# Fitting a minibinder to the helical surface of ribosomal protein bS20

The target was bS20, a protein of the bacterial small ribosomal subunit: MAKRSRSVLKRIRQNEERRRRNRHYRTMVKNIVKKVRAAVESKDLEEARALLPEAVSIINKAVAKGVLHWRNASRKVSRLSRMVNSLQRQSSAS

The starting design was a 64-residue minibinder: MELYEEIEEAMPEYFRRIVFSIDEEAFEELEQFYRRMQRLRKRGDEEGMRELLEEVREAIRRYS

This is the structural model for those sequences.
Amino acid sequence: MAKRSRSVLKRIRQNEERRRRNRHYRTMVKNIVKKVRAAVESKDLEEARALLPEAVSIINKAVAKGVLHWRNASRKVSRLSRMVNSLQRQSSAS
Amino acid sequence: MELYEEIEEAMPEYFRRIVFSIDEEAFEELEQFYRRMQRLRKRGDEEGMRELLEEVREAIRRYS
Repeated sequence: MAKRSRSVLKRIRQNEERRRRNRHYRTMVKNIVKKVRAAVESKDLEEARALLPEAVSIINKAVAKGVLHWRNASRKVSRLSRMVNSLQRQSSAS
Repeated sequence: MELYEEIEEAMPEYFRRIVFSIDEEAFEELEQFYRRMQRLRKRGDEEGMRELLEEVREAIRRYS
């Protein structure tokens, strides 16, 4: 095999960094979605309401980094919002 | 630039404007913009796409 150039080695390192970053953001999204769902399942409206803006921030950051497509992010945020709002309606109703 | 490309570029801008508002109606509107664009593109309905582009741009302005 021919020796690797500086250009090739730079591309390999950049690709590894991109993959690690992408995995990091995907994990962050997965974890915050899980936390919101857990709070809703526990009927913990205060925790669910507190987590929702954090989830939005993480999901939007993932879109900005190119890890998540904006349409997929929109559907995730919408779904989480509906879960929390449904819990809030249950808490307000008798 | 093609009409559908302009619409596709505008929709993520609208997403960015509404994402922190957590407004269920705005998210539904964005989903309907996307579905409408797909239908209009399939039919080759340039006039309909021009109308949609203006609607998306107006939605963005509402959240400015």

The site lay on the target's helices, with hydrophobic residues such as L52, V56, W70 and V77 alongside the arginines R71, R75 and R82. The binder met it with two helices and their connecting loop. Here, every residue numbered below 50 is the binder's, and the rest are the target's.

Each step applied swaps to the parent, the best design up to that point. All structures and effects on binding came from computation, and only experiments could confirm them.

## Around W70 and V56

Step 1 combined P12I and L30K, replacing two residues that rested against target W70. The result was a large predicted loss. No reliable bound arrangement emerged, so contacts could not explain it, though burying a lysine's charge in place of leucine may have been costly.

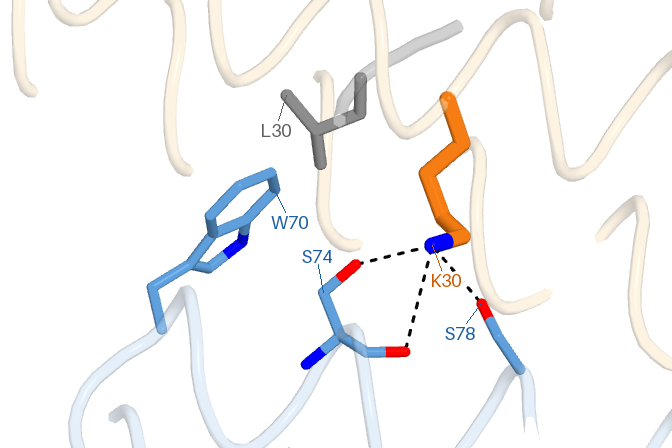
L30K is shown near target W70, S74 and S78, with the old side chain gray, the new one orange and target residues blue. Throughout, dashed lines are the polar contacts of just the one model drawn; the discussion ignores those that don't recur across predictions.

Step 2 paired F20I with E31D. In the loop, F20 had covered target V56, S57 and N60, while E31 in helix 2 formed salt bridges with R71 and R75. Predicted affinity was lower. I20 made no lasting contact and D31 only grazed R75, suggesting that both shorter side chains fell short of their partners.

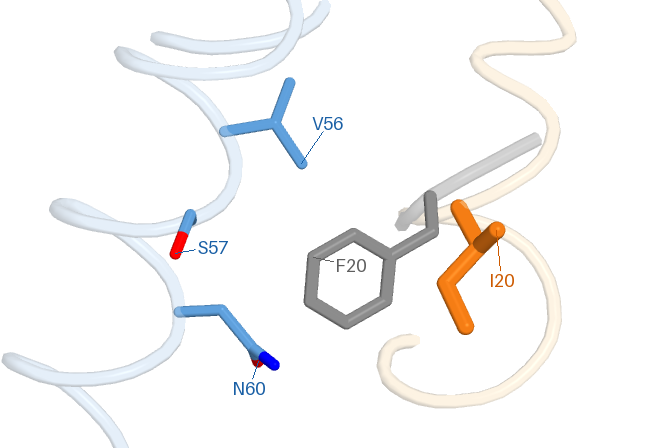
F20I is shown with target V56, S57 and N60.

Step 3 made M11L and Y34G. Both original residues had touched target W70, and Y34 also lay against R71. The pair was predicted to be harmful. L11 still met W70, but G34 held no contact. Glycine was the likelier cause, since it offers no side chain and tends to destabilize helices.

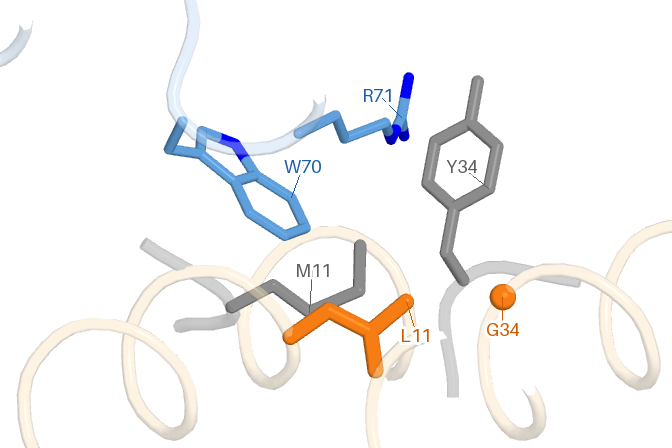
Y34G and M11L appear beside target W70 and R71.

## The central surface and its flanks

Step 4 tried F27V and Y34I in helix 2, where F27 had sat on target S74, V77 and S78, and Y34 on W70 and R71. Predicted affinity was far lower, and the binder could not be placed with confidence. Two smaller, beta-branched residues may have weakened both the packing and the helix.

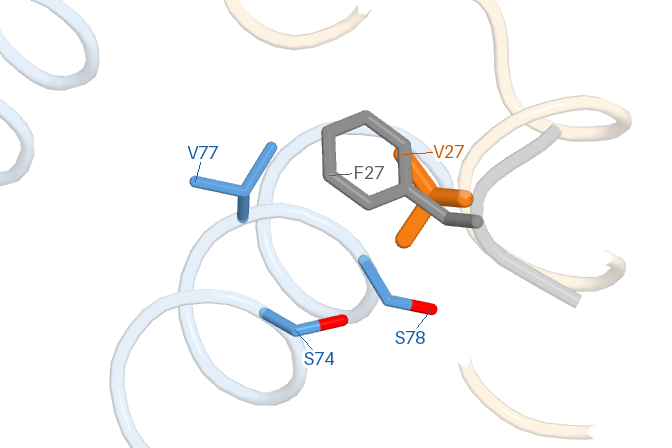
F27V is drawn with target S74, V77 and S78.

Step 5 brought together M11L, F20N and E31Q. M11 had touched target W70, F20 the patch around V56, and E31 both R71 and R75. A predicted loss followed. L11 kept its contact, N20 only brushed V56, and Q31 traded the salt bridges for a hydrogen bond to S78. Binder R35 no longer sat near the like charges of R71 and R75, but that relief apparently did not offset what was lost.

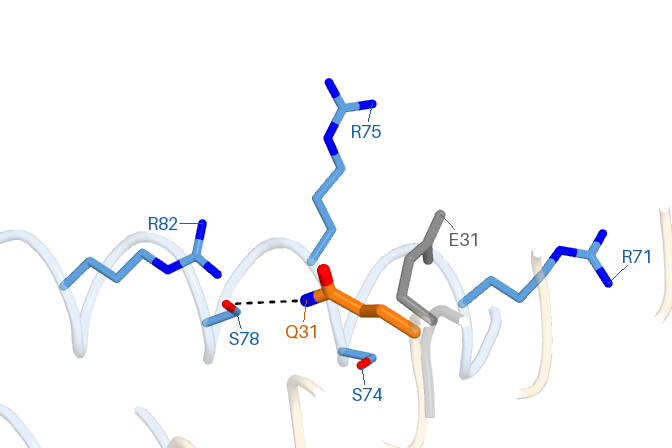
E31Q is shown among target R71, S74, R75, S78 and R82.

In step 6, P12Y, V19W and F20V changed residues that had met target W70, N60 and the V56 patch, respectively. Together they were predicted to be harmful. Y12 lay on W70, W19 reached V56 and N60, and binder E24 picked up S81. However, V20 lost hold of the target and E31 lost its bridge to R71. Extra bulk at position 19 seemed a poor substitute for those contacts.

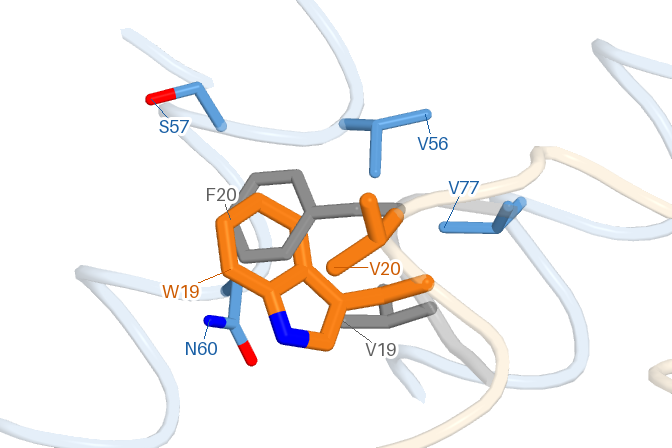
V19W and F20V appear with target V56, S57, N60 and V77.

Step 7 joined P12A, at a contact with target W70, to F27W, at the contact with S74, V77 and S78. The predicted loss was large, leaving no trustworthy complex to inspect. Taken with step 4, this suggested that position 27 suited phenylalanine better than a smaller or larger group, although neither step changed it alone.

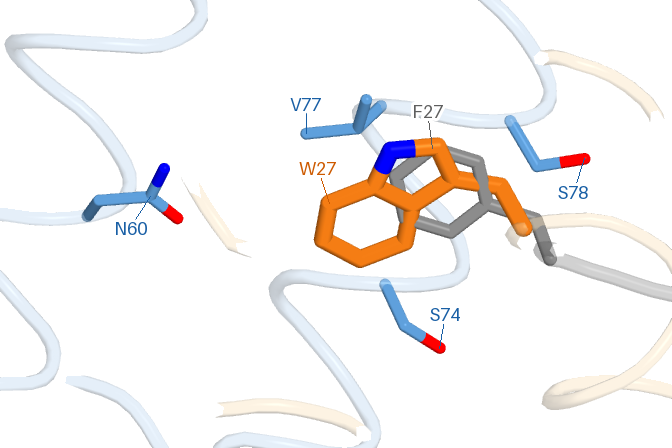
F27W is shown beside target N60, S74, V77 and S78.

Step 8 introduced F15Y and E31M. F15 in helix 1 had nestled among target V63, W70, A73 and S74, and E31 had bridged to R71 and R75. Predicted affinity was lower. Y15 kept the same neighbours, M31 merely leaned on R71, and binder F20 lost N60. The cost may have come from the missing charge pairing or from a hydroxyl entering a largely nonpolar spot.

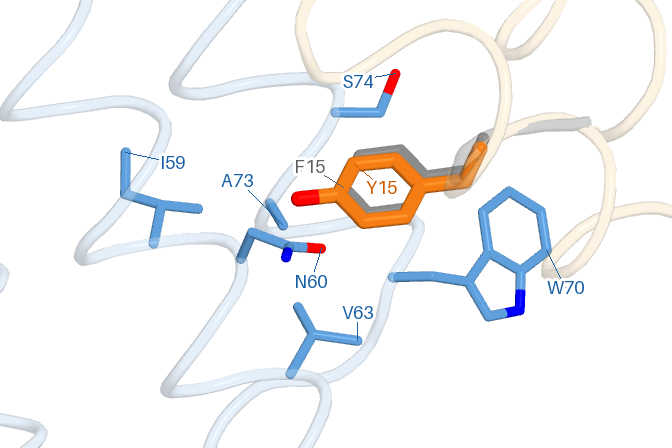
F15Y is drawn among target residues including V63, W70, A73 and S74.

## The loop beside L52

Step 9 combined F20H, I22M and E31F. F20 had covered the target's V56 patch, I22 had touched L52 and V56, and E31 had paired with R71 and R75. The set was predicted to be very harmful. Without a dependable model of the complex, the cause remained unclear, though the swaps made a hydrophobic contact more polar and a charged one nonpolar.

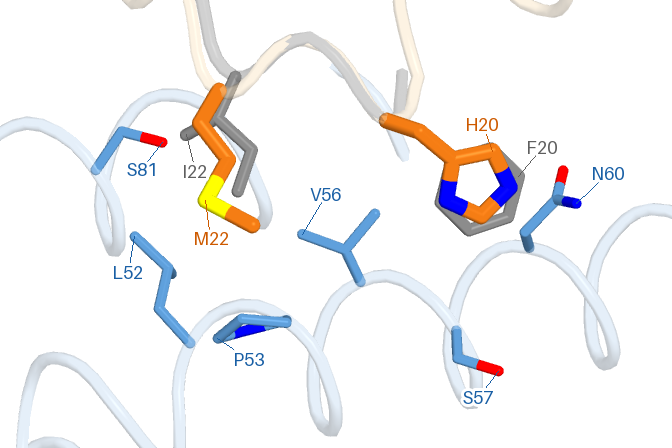
I22M and F20H appear near target L52, P53, V56, S57, N60 and S81.

Step 10 made P12F, F20N and I22H, where the old residues had touched target W70, the V56 patch, and L52 with V56, respectively. Predicted affinity was about unchanged, and the starting design remained the parent. N20 hardly reached V56, but F12 met both V63 and W70. H22 lay on L52 and made a backbone hydrogen bond to N85, while binder E24 gained a salt bridge to R89. These additions plausibly compensated for the missing F20 ring.

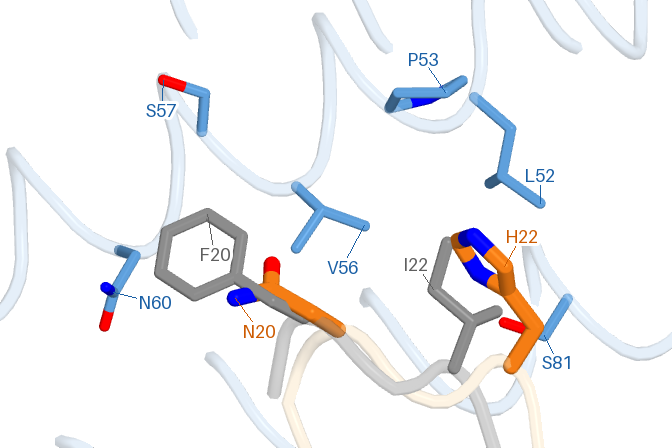
I22H and F20N are shown with target residues including L52, V56, S57 and N60.

## The arginines next to W70

Step 11 tried M11L, P12K and Y34D. All three original residues had rested on target W70, and Y34 also on R71. This was a predicted gain, and all three swaps passed into the new parent. L11 and K12 stayed on W70, while D34 lay against R71 and formed a salt bridge with it. Binder E8 gained a hydrogen bond to W70 and its own bridge to R71. E31 lost its R71 bridge, and R35 was no longer close to R71 or R75. Better charge pairing around R71 was a likely reason, though no single swap could be credited.

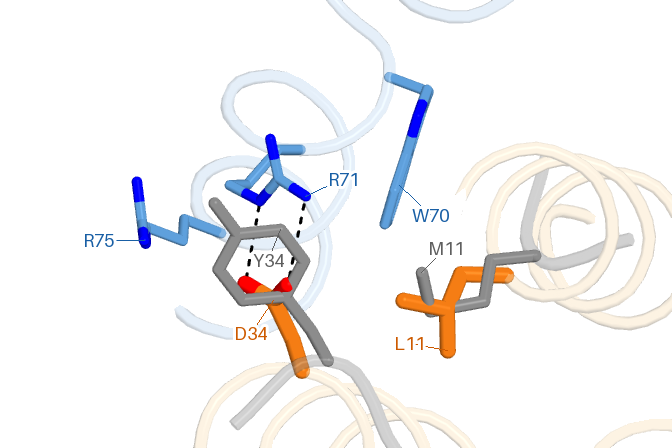
Y34D and M11L are drawn with target W70, R71 and R75.

Step 12 paired V19A with E31H. V19 had touched target N60, whereas E31 had no stable contact in this parent. Predicted affinity was higher, so both swaps were carried forward. H31 hydrogen-bonded to S74 and rested on S74 and R75, while A19 only skimmed V56, N60 and V77. Nearby, F15 exchanged V63 for V77, F20 exchanged N60 for P53, I22 lost P53, and E24 bridged to R89. Histidine may have put an idle position to use while alanine let the interface resettle.

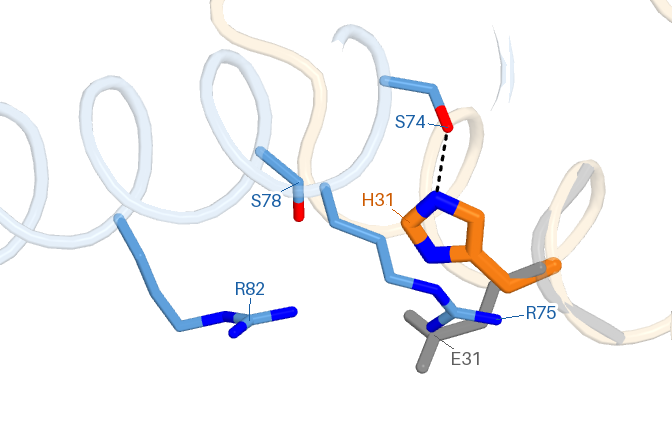
E31H appears beside target S74, R75, S78 and R82.

## Helix 1 and the neighbouring contacts

Step 13 made L11F and A19P. L11 had lain on target W70, and A19 had lightly touched V56, N60 and V77. Predicted affinity was much lower. F11 still met W70, but P19 had no lasting contact, F15 lost W70 and F20 lost S57. Proline may have distorted the end of the helix, or the larger F11 may have crowded F15.

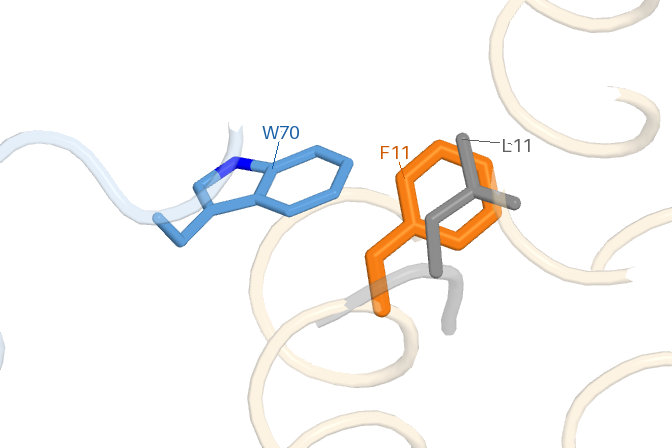
L11F is shown against target W70.

Step 14 combined F15A and R35D. F15 had contacted target W70, A73, S74 and V77, and in this parent R35 again sat near the like charge of R75. A large predicted loss resulted. D35 formed a salt bridge with R75, yet A15 retained only W70, F20 lost P53, and H31 no longer rested on S74. One favorable charge pair apparently could not replace a well-surrounded aromatic ring.

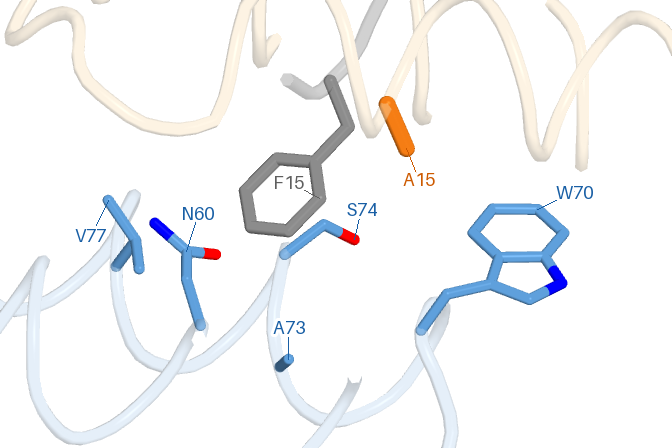
F15A is drawn with target N60, W70, A73, S74 and V77.

Step 15 coupled F15A with F20S, removing the ring between target W70 and V77 and the ring on P53, V56 and S57. This was predicted to be very harmful. A15 touched only W70, S20 scarcely reached V56, and H31 again lost its packing against S74. The recurring pattern pointed to F15 as an anchor that also supported its neighbours.

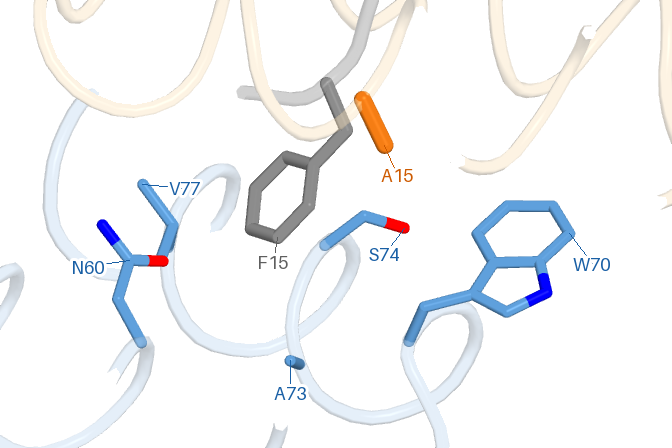
F15A appears among target N60, W70, A73, S74 and V77.

Step 16 tried F15L and F27W. F15 had spanned target W70, A73, S74 and V77, and F27 had covered V77 and S78. Predicted affinity was far lower, with no reliable placement of the binder. Both replacements were hydrophobic, so shape probably mattered here as well as nonpolar character.

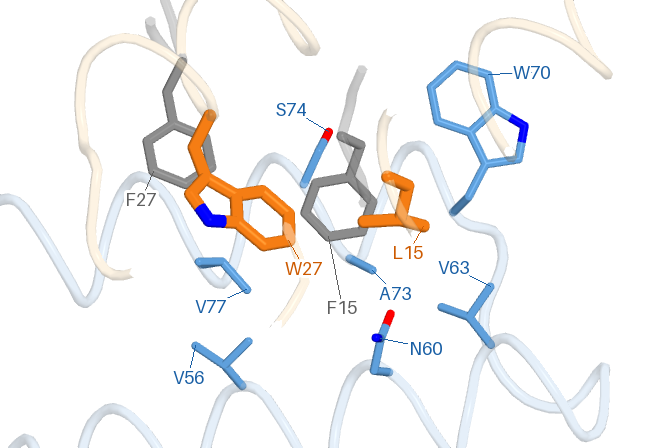
F27W and F15L are shown with target residues including W70, A73, S74 and V77.

Step 17 made E8D and I22L. E8 had hydrogen-bonded to target W70 and bridged to R71, while I22 had touched N85 and made a backbone hydrogen bond to it. The pair was predicted to be helpful and was kept. D8 preserved both polar interactions and also settled against W70. L22 retained the backbone bond and now rested on L52 and S81. These conservative swaps probably refined the fit, although their contributions could not be separated.

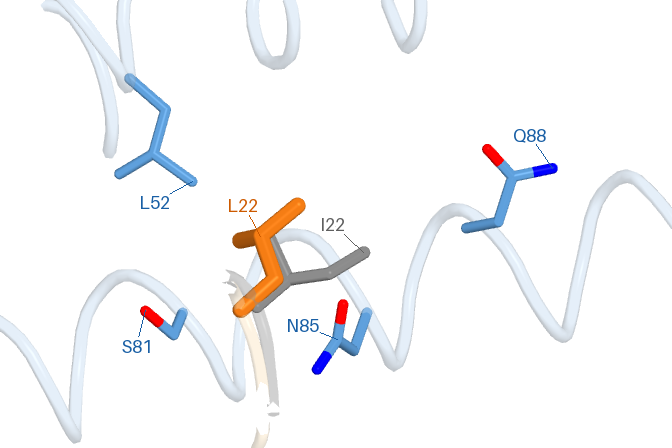
I22L is drawn beside target L52, S81, N85 and Q88.

## The whole interface

The best design came from step 17: MELYEEIDEALKEYFRRIAFSLDEEAFEELHQFDRRMQRLRKRGDEEGMRELLEEVREAIRRYS

It carried E8D, M11L, P12K, V19A, I22L, E31H and Y34D. Its predicted affinity was far higher than that of the starting design, and its interface was modelled with confidence.

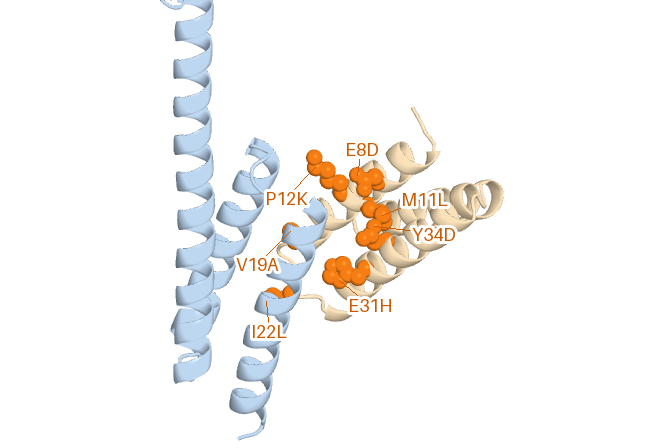
The final complex is shown with the target pale blue, the binder pale orange and side chains that differ from the start as orange spheres.

The predictions favored a phenylalanine core, with binder F15 against target W70, A73, S74 and V77, and F27 against V77 and S78. In the loop, they favored F20 over the V56 patch and leucine at 22, reaching L52 and making a backbone hydrogen bond to N85. Losing F20 was predicted to be harmless only once, alongside new contacts elsewhere. Binder L11, K12 and L30 supplied aliphatic packing around W70, and a small alanine suited position 19.

Around that core, the predictions favored acids facing the target's arginines: D8 and D34 at R71, E28 at R82, and E24 at R89. Histidine at 31 suited S74 and R75. They disfavored designs that resized F15 or F27, placed lysine at 30, or put proline at 19 or glycine at 34, although each of these swaps was tested only in company with others. Overall, this target was predicted to reward matched charges at the rim, provided the aromatic core stayed intact.